How does a small helical binder grip a surface that is mostly greasy but dotted with charges? The target, a DUF2505 domain-containing protein, presents hydrophobic side chains from helices, strands and loops, and a partner must cover them without stranding polar groups away from water. Every structure and outcome here reflects a computational model's view of the interface, and none is a laboratory measurement.

The target sequence is: MRRSGSSAETGYHSPVGRIGKTSLMEILCKHTFDAPIEACWDMFHDPASHEAKFIAMGHRDLEVISCDETETSLRIVIDRLVDVEVPGFAKRIIKPTNTLRSTDEWRSNGDGTYSGNFELVTKGVPIQITGSTALAQAAGKKSATPTLYEVRIELSVNVPLIGGKIANFSKGIVTDQLEMEFKLGDDWLASH

The first parent, a two-helix minibinder, is: GGRMSRRERERRRMLERIKFYMIFLLINHLIGLHQGRLTPELEREIMDDFRELAELYEEVEAQ

This is the structural model for those sequences.
């Protein structure tokens, strides 16, 4: 178990209060976009890119709950329905239609870098996934590609009987999901 | 009685967490299916883990 302040706490933000840091797992993922940093910022600053991501994931009934955009920031909150196929043995436990709410915030840091944070909440379950993001130029070149993209995810794994198993499992799931989001970002940048 | 004990509150929280991971696993399966990234092996692993979570849910529920 990591210390309460784990070695990856710098840059850690939670828009929602947390109970007990001893149940916290941190996942750090990095990607390089083959695009200048200003194009990557334009993507994340554009509300349409966030909607397009969920559409590409097959989510339905998207609703933009709020969208607050300035020249240097974005905060967007999107609800959507996700239908899952629940095996018969679990239909007593799990409903087939679930509402997901995502909050994404992005901002210019004023020094040519950009950062953000996000939260994912499933309605009816008091558990969330939160994290932070950062964009920076590779090797200090202003017009250079690639752009470095870091995502730090914090997952609460407070299930004492299976905490370690769930932590390992959740890491794989989150990593796979991020890889899909990285590809969607690559696709957006190639066509915009 | 109207008051729920500490153990009962902890049990309910544990049940909710197990349910969250079951839902999250099914959402990941859906995403992988939509992206054409599921292999038969990965799909089998996902469903095996989902079954283990459902069994744990029932064990905790029966406490």

Each mutant is compared with its parent, the best design so far.

What happens with aspartate in place of Glu16 and serine in place of Met22, both in the binder's first helix? Predicted affinity decreases sharply. Glu16 only grazes the target's Val125, whereas Met22 rests against its Ile93 and Ile94. The mutant cannot be placed reliably. Lost methionine packing is a plausible cause, but the substitutions are not tested separately.

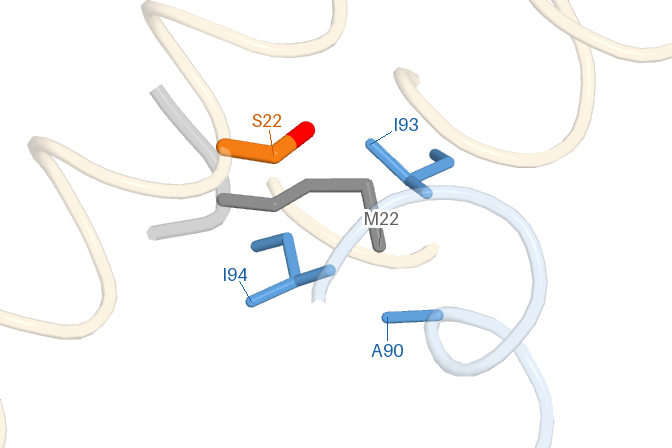
Serine (orange) in place of Met22 (gray) is shown with target Ala90, Ile93 and Ile94 (blue). Throughout, dashed lines are the polar contacts of just the one model drawn; the text follows the consensus of the predictions, so the two can differ.

How about aspartate in place of Phe50, in the second helix? This is predicted to impair binding severely. The parent's ring lies against target Pro87, Phe89 and Ala90, and the mutant yields no dependable complex. A carboxylate probably pays heavily to shed water in such nonpolar surroundings.

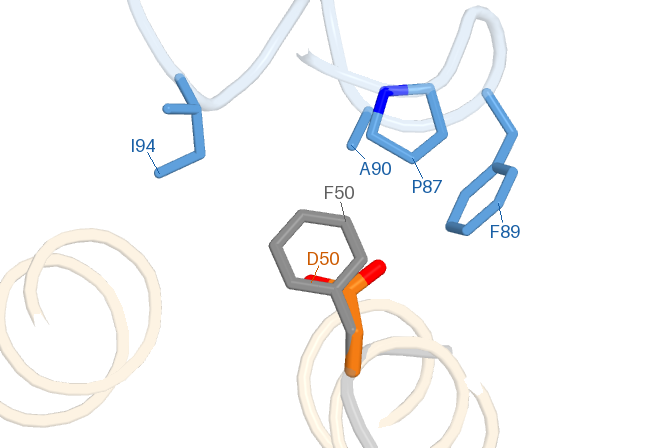
Aspartate in place of Phe50 is overlaid on the parent's pose, with target Pro87, Phe89 and Ala90.

Does aspartate in place of Glu52, on the same helix, matter? It is predicted to be neutral, so the parent stays. The salt bridge to target Lys165 gives way to packing against that lysine and Phe169, while binder Leu26 picks up target Pro87. Either the bridge contributes little or the new contacts compensate.

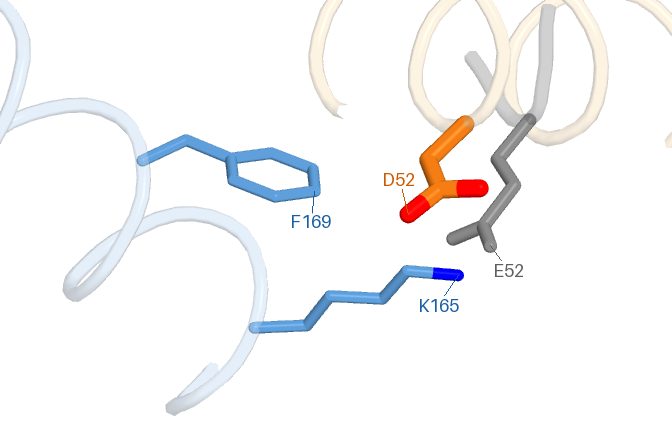
Aspartate in place of Glu52 appears with target Lys165 and Phe169.

What does tyrosine in place of Gly32 do, late in the first helix? Predicted affinity increases, and this mutant becomes the parent. Glycine scarcely reaches target Met180, but tyrosine leans on target Asp176 and hydrogen-bonds to it; binder Leu26 also meets target Pro87. The added reach may explain the gain, as may replacing a flexible glycine within a helix.

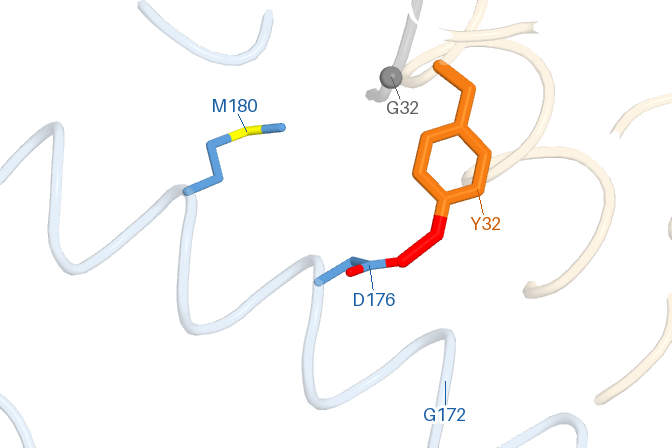
Tyrosine in place of Gly32 is drawn with target Gly172, Asp176 and Met180.

And methionine in place of Lys19, in the first helix? By the model, this mutant is far less likely to bind. In the starting design, lysine lies along target Ile93 and Ile94, seemingly good company for methionine, yet no convincing bound arrangement emerges. The contacts do not explain this result.

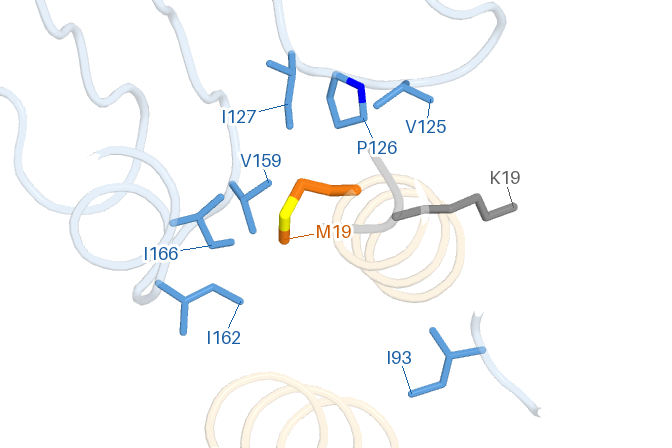
Methionine in place of Lys19 is shown with target residues including Ile93, Val125 and Ile127.

What follows from leucine in place of Phe50? The substitution is predicted to be beneficial and is carried forward. Leucine keeps the contacts with target Pro87 and Phe89 while giving up Ala90. Taken with the aspartate mutant, this suggests that the position needs a hydrophobic side chain, and that a smaller aliphatic one fits more comfortably than a ring.

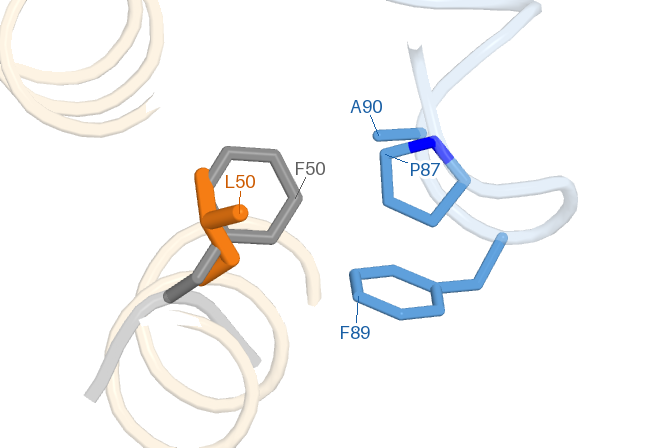
Leucine in place of Phe50 appears with target Pro87, Phe89 and Ala90.

How does the first helix take valine in place of Arg17? It is predicted to improve binding, and Val17 joins the parent. Arginine touches target Ile127 and Val159; valine retains these and adds Ile166. Elsewhere, binder Tyr21 gains target Ile173, and binder Lys19 leaves target Ile94. This hydrophobic cluster seems to prefer a compact, uncharged neighbor.

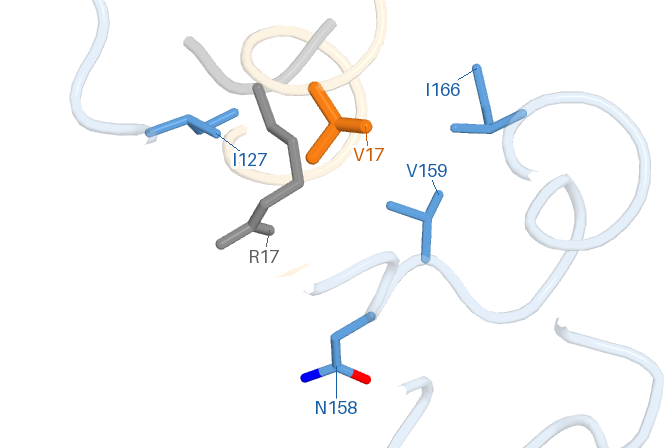
Valine in place of Arg17 is drawn with target Ile127, Val159 and Ile166.

What if the second helix carries histidine in place of Leu53 and aspartate in place of Tyr57? The pair is predicted to be strongly deleterious. In the parent, Leu53 covers target Phe169 and Tyr57 covers target Ile93; the mutant's placement is uncertain. Polar replacements probably suit these nonpolar partners poorly, though the blame cannot be divided.

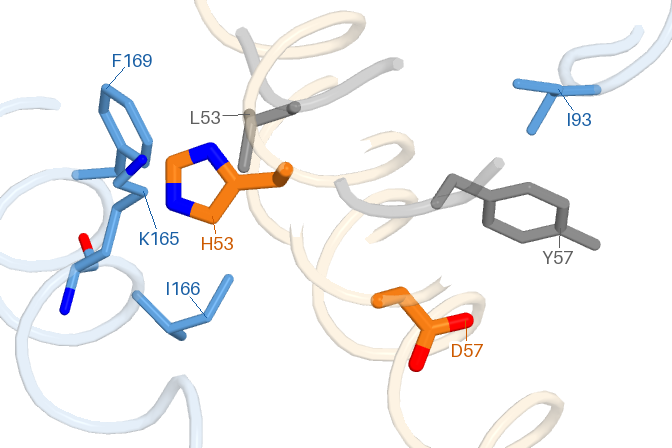
Histidine in place of Leu53 and aspartate in place of Tyr57 are overlaid on the parent's pose, with target Ile93 and Phe169.

How do phenylalanine in place of Met22 and glutamate in place of Phe24 fare? Predicted affinity decreases. Phe22 keeps target Ile94 and trades Ile93 for Pro87 and Ala90, while binder Leu50 loses Pro87. Glu24 still touches target Ile173 and now hydrogen-bonds to Gln177, but abandons Leu120 and Ile129. Lost strand packing may outweigh the new hydrogen bonding, although crowding by Phe22 could also contribute.

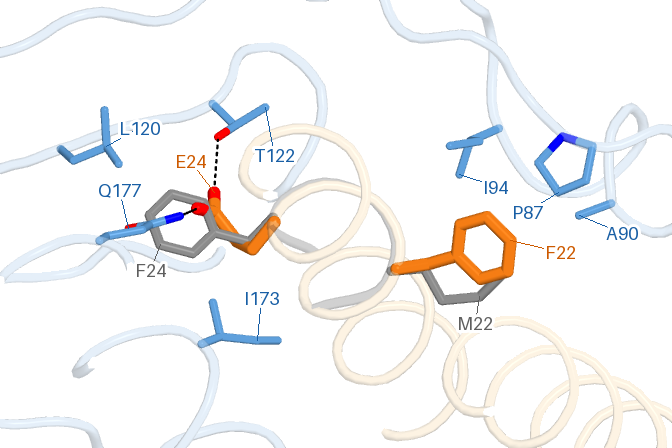
Phenylalanine in place of Met22 and glutamate in place of Phe24 appear with target Pro87, Ile94, Leu120 and Gln177.

What about isoleucine in place of Arg13, earlier in that helix? The model finds this mutant less likely to bind. Arginine merely brushes target Pro126, Ile127, Ser156 and Asn158, whereas isoleucine settles against Val159. The contacts offer no clear reason for the decline, a reminder that added hydrophobic contact guarantees nothing.

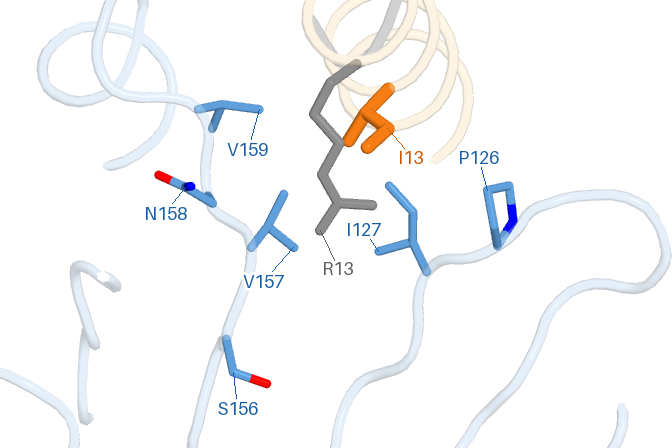
Isoleucine in place of Arg13 is shown with target Pro126, Ile127, Asn158 and Val159.

What is the effect of valine in place of Asn28, also in the first helix? A large decrease in predicted affinity follows. Asparagine hydrogen-bonds to the backbone of target Ile173. Valine's side chain cannot, and it only skims that residue, Asp176, Gln177 and Met180. The amide appears to be an anchor that small gains elsewhere do not replace.

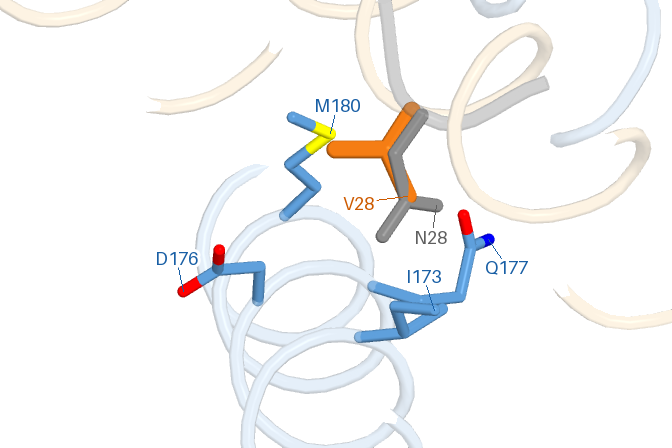
Valine in place of Asn28 is drawn with target Ile173, Asp176, Gln177 and Met180.

And leucine in place of Ile27, together with serine in place of Asn28? These are predicted to impair binding. Binder residue 27 shifts from target Leu100 to Val82 and Val84, while serine hardly reaches target Ile173 and loses the backbone hydrogen bond. Polarity without sufficient length may be inadequate at position 28, though leucine's share is unknown.

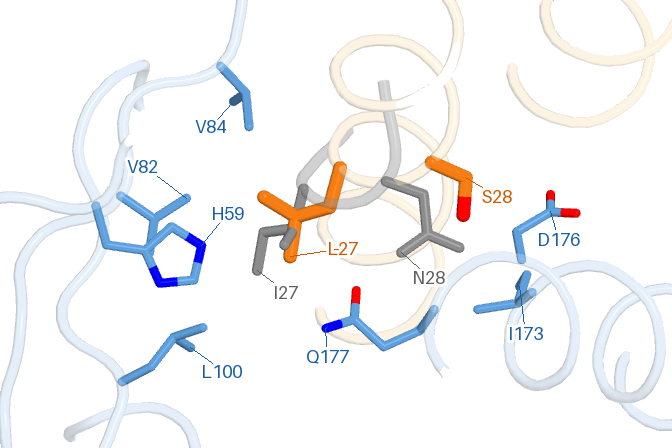
Leucine in place of Ile27 and serine in place of Asn28 appear with target Val82, Val84, Leu100 and Ile173.

Near the binder's C-terminus, what comes of asparagine in place of Glu58 and histidine in place of Glu61? The combination is predicted to be deleterious. Each glutamate forms a salt bridge with target Arg92; Asn58 manages a hydrogen bond to it, and His61 finds no lasting partner. Lost charge pairing is a likely cause, though binder Asn28 also loses its backbone hydrogen bond to the target.

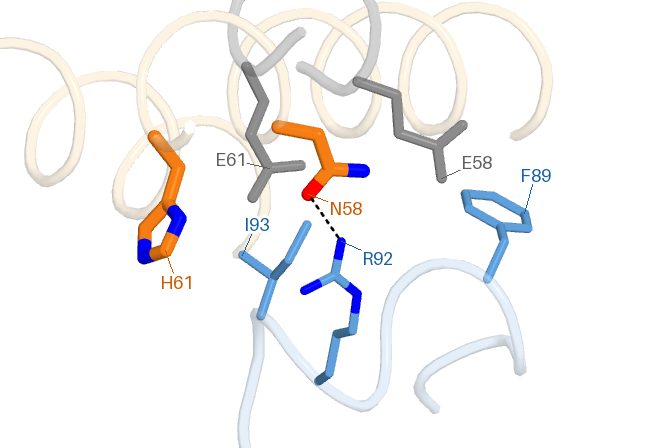
Asparagine in place of Glu58 and histidine in place of Glu61 are shown with target Phe89, Arg92 and Ile93.

How does the first helix respond to serine in place of Tyr21 and tyrosine in place of Ile27? Binding becomes less likely, by the model. Tyr21 presses against target Ile166, Ser170 and Ile173, which serine only grazes. Tyr27 extends beyond target Leu100 to Val82, Val84 and Asn98. Either lost packing at position 21 or excess bulk at 27 could be responsible.

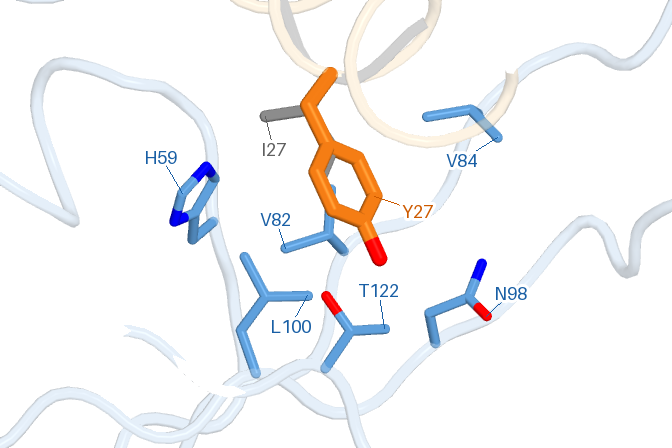
Tyrosine in place of Ile27 is drawn with target Val82, Val84, Asn98 and Leu100.

What of leucine in place of Tyr21, with lysine in place of Leu33 farther along the helix? Predicted affinity increases, and both pass into the parent. Leu21 preserves the packing against target Ile166, Ser170 and Ile173. Leu33 has no consistent partner, but Lys33 forms a salt bridge with target Glu85, although binder Glu43 now sits near that like charge. The bridge is an appealing explanation, but no mutant isolates it.

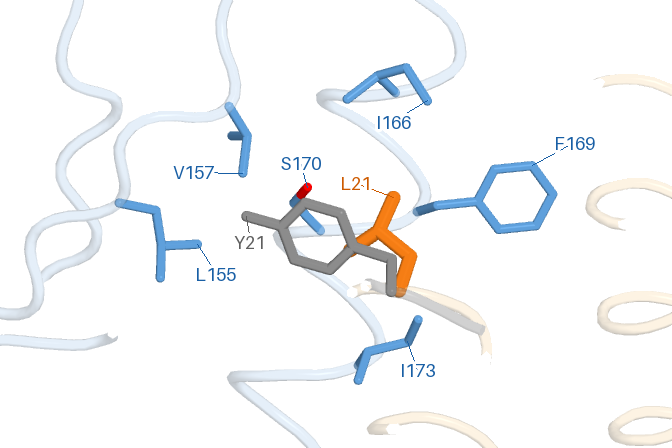
Leucine in place of Tyr21 appears with target Ile166, Ser170 and Ile173.

Do isoleucine in place of Val17 and valine in place of Arg51 make a difference? Predicted affinity is essentially unchanged, and the parent is retained. Ile17 keeps target Ile127, Val157 and Ile166 but drops Val159. On the second helix, Val51 meets target Phe89 as arginine does. Similar nonpolar packing seems available either way.

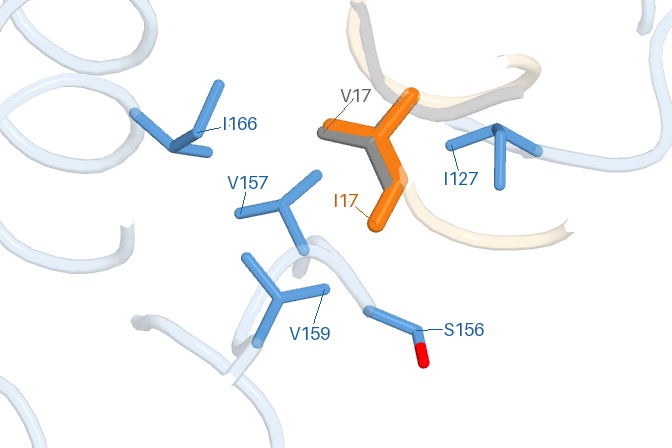
Isoleucine in place of Val17 is shown with target Ile127, Val157, Val159 and Ile166.

What does proline in place of Leu21 bring? It is predicted to be neutral and is not kept. Proline holds target Ile166 but loses Ser170 and Ile173. Meanwhile, binder Phe20 picks up target Ser170, and binder Glu43 no longer crowds target Glu85. These shifts may compensate, but proline usually disrupts helices, so this tolerance deserves caution.

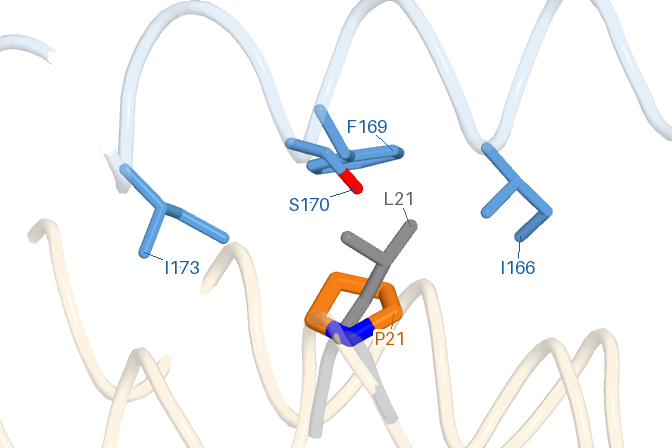
Proline in place of Leu21 is drawn with target Ile166, Phe169, Ser170 and Ile173.

The best design overall carries valine in place of Arg17, leucine in place of Tyr21, tyrosine in place of Gly32, lysine in place of Leu33 and leucine in place of Phe50. Its interface is modelled with confidence, and its predicted affinity is far above that of the start.

Its sequence is: GGRMSRRERERRRMLEVIKFLMIFLLINHLIYKHQGRLTPELEREIMDDLRELAELYEEVEAQ

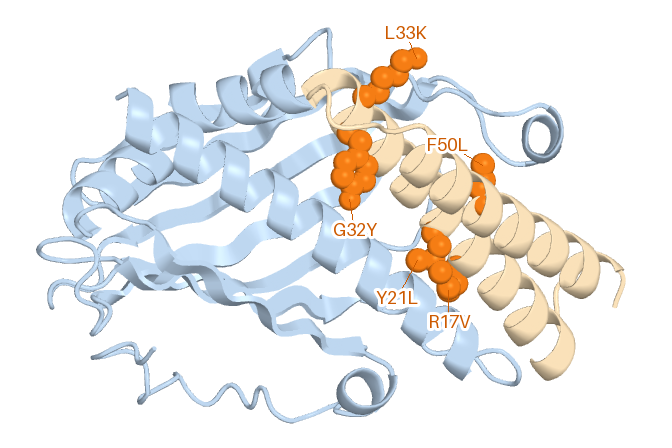
The whole complex shows the target in pale blue and the binder in pale orange, with side chains that differ from the start as orange spheres.

So what does this target want from a binder? The predictions favor a hydrophobic face spanning both helices: valine or isoleucine at binder position 17 against target Ile127 and Ile166, and leucine at 50 against target Pro87 and Phe89. Paired substitutions suggest keeping the binder's Met22, Phe24, Leu53 and Tyr57, while position 21 does not seem to need a ring. Tyrosine is favored over glycine at 32, where it ends up against target Met180.

Among polar contacts, the predictions favor binder Asn28 reaching the backbone of target Ile173 and, less certainly, glutamates at 58 and 61 facing target Arg92 and lysine at 33 facing target Glu85. They argue against putting carboxylates into the hydrophobic face, and also against making the binder greasier indiscriminately, since the nonpolar replacements tried for its Arg13, Lys19 and Asn28 all lower predicted affinity.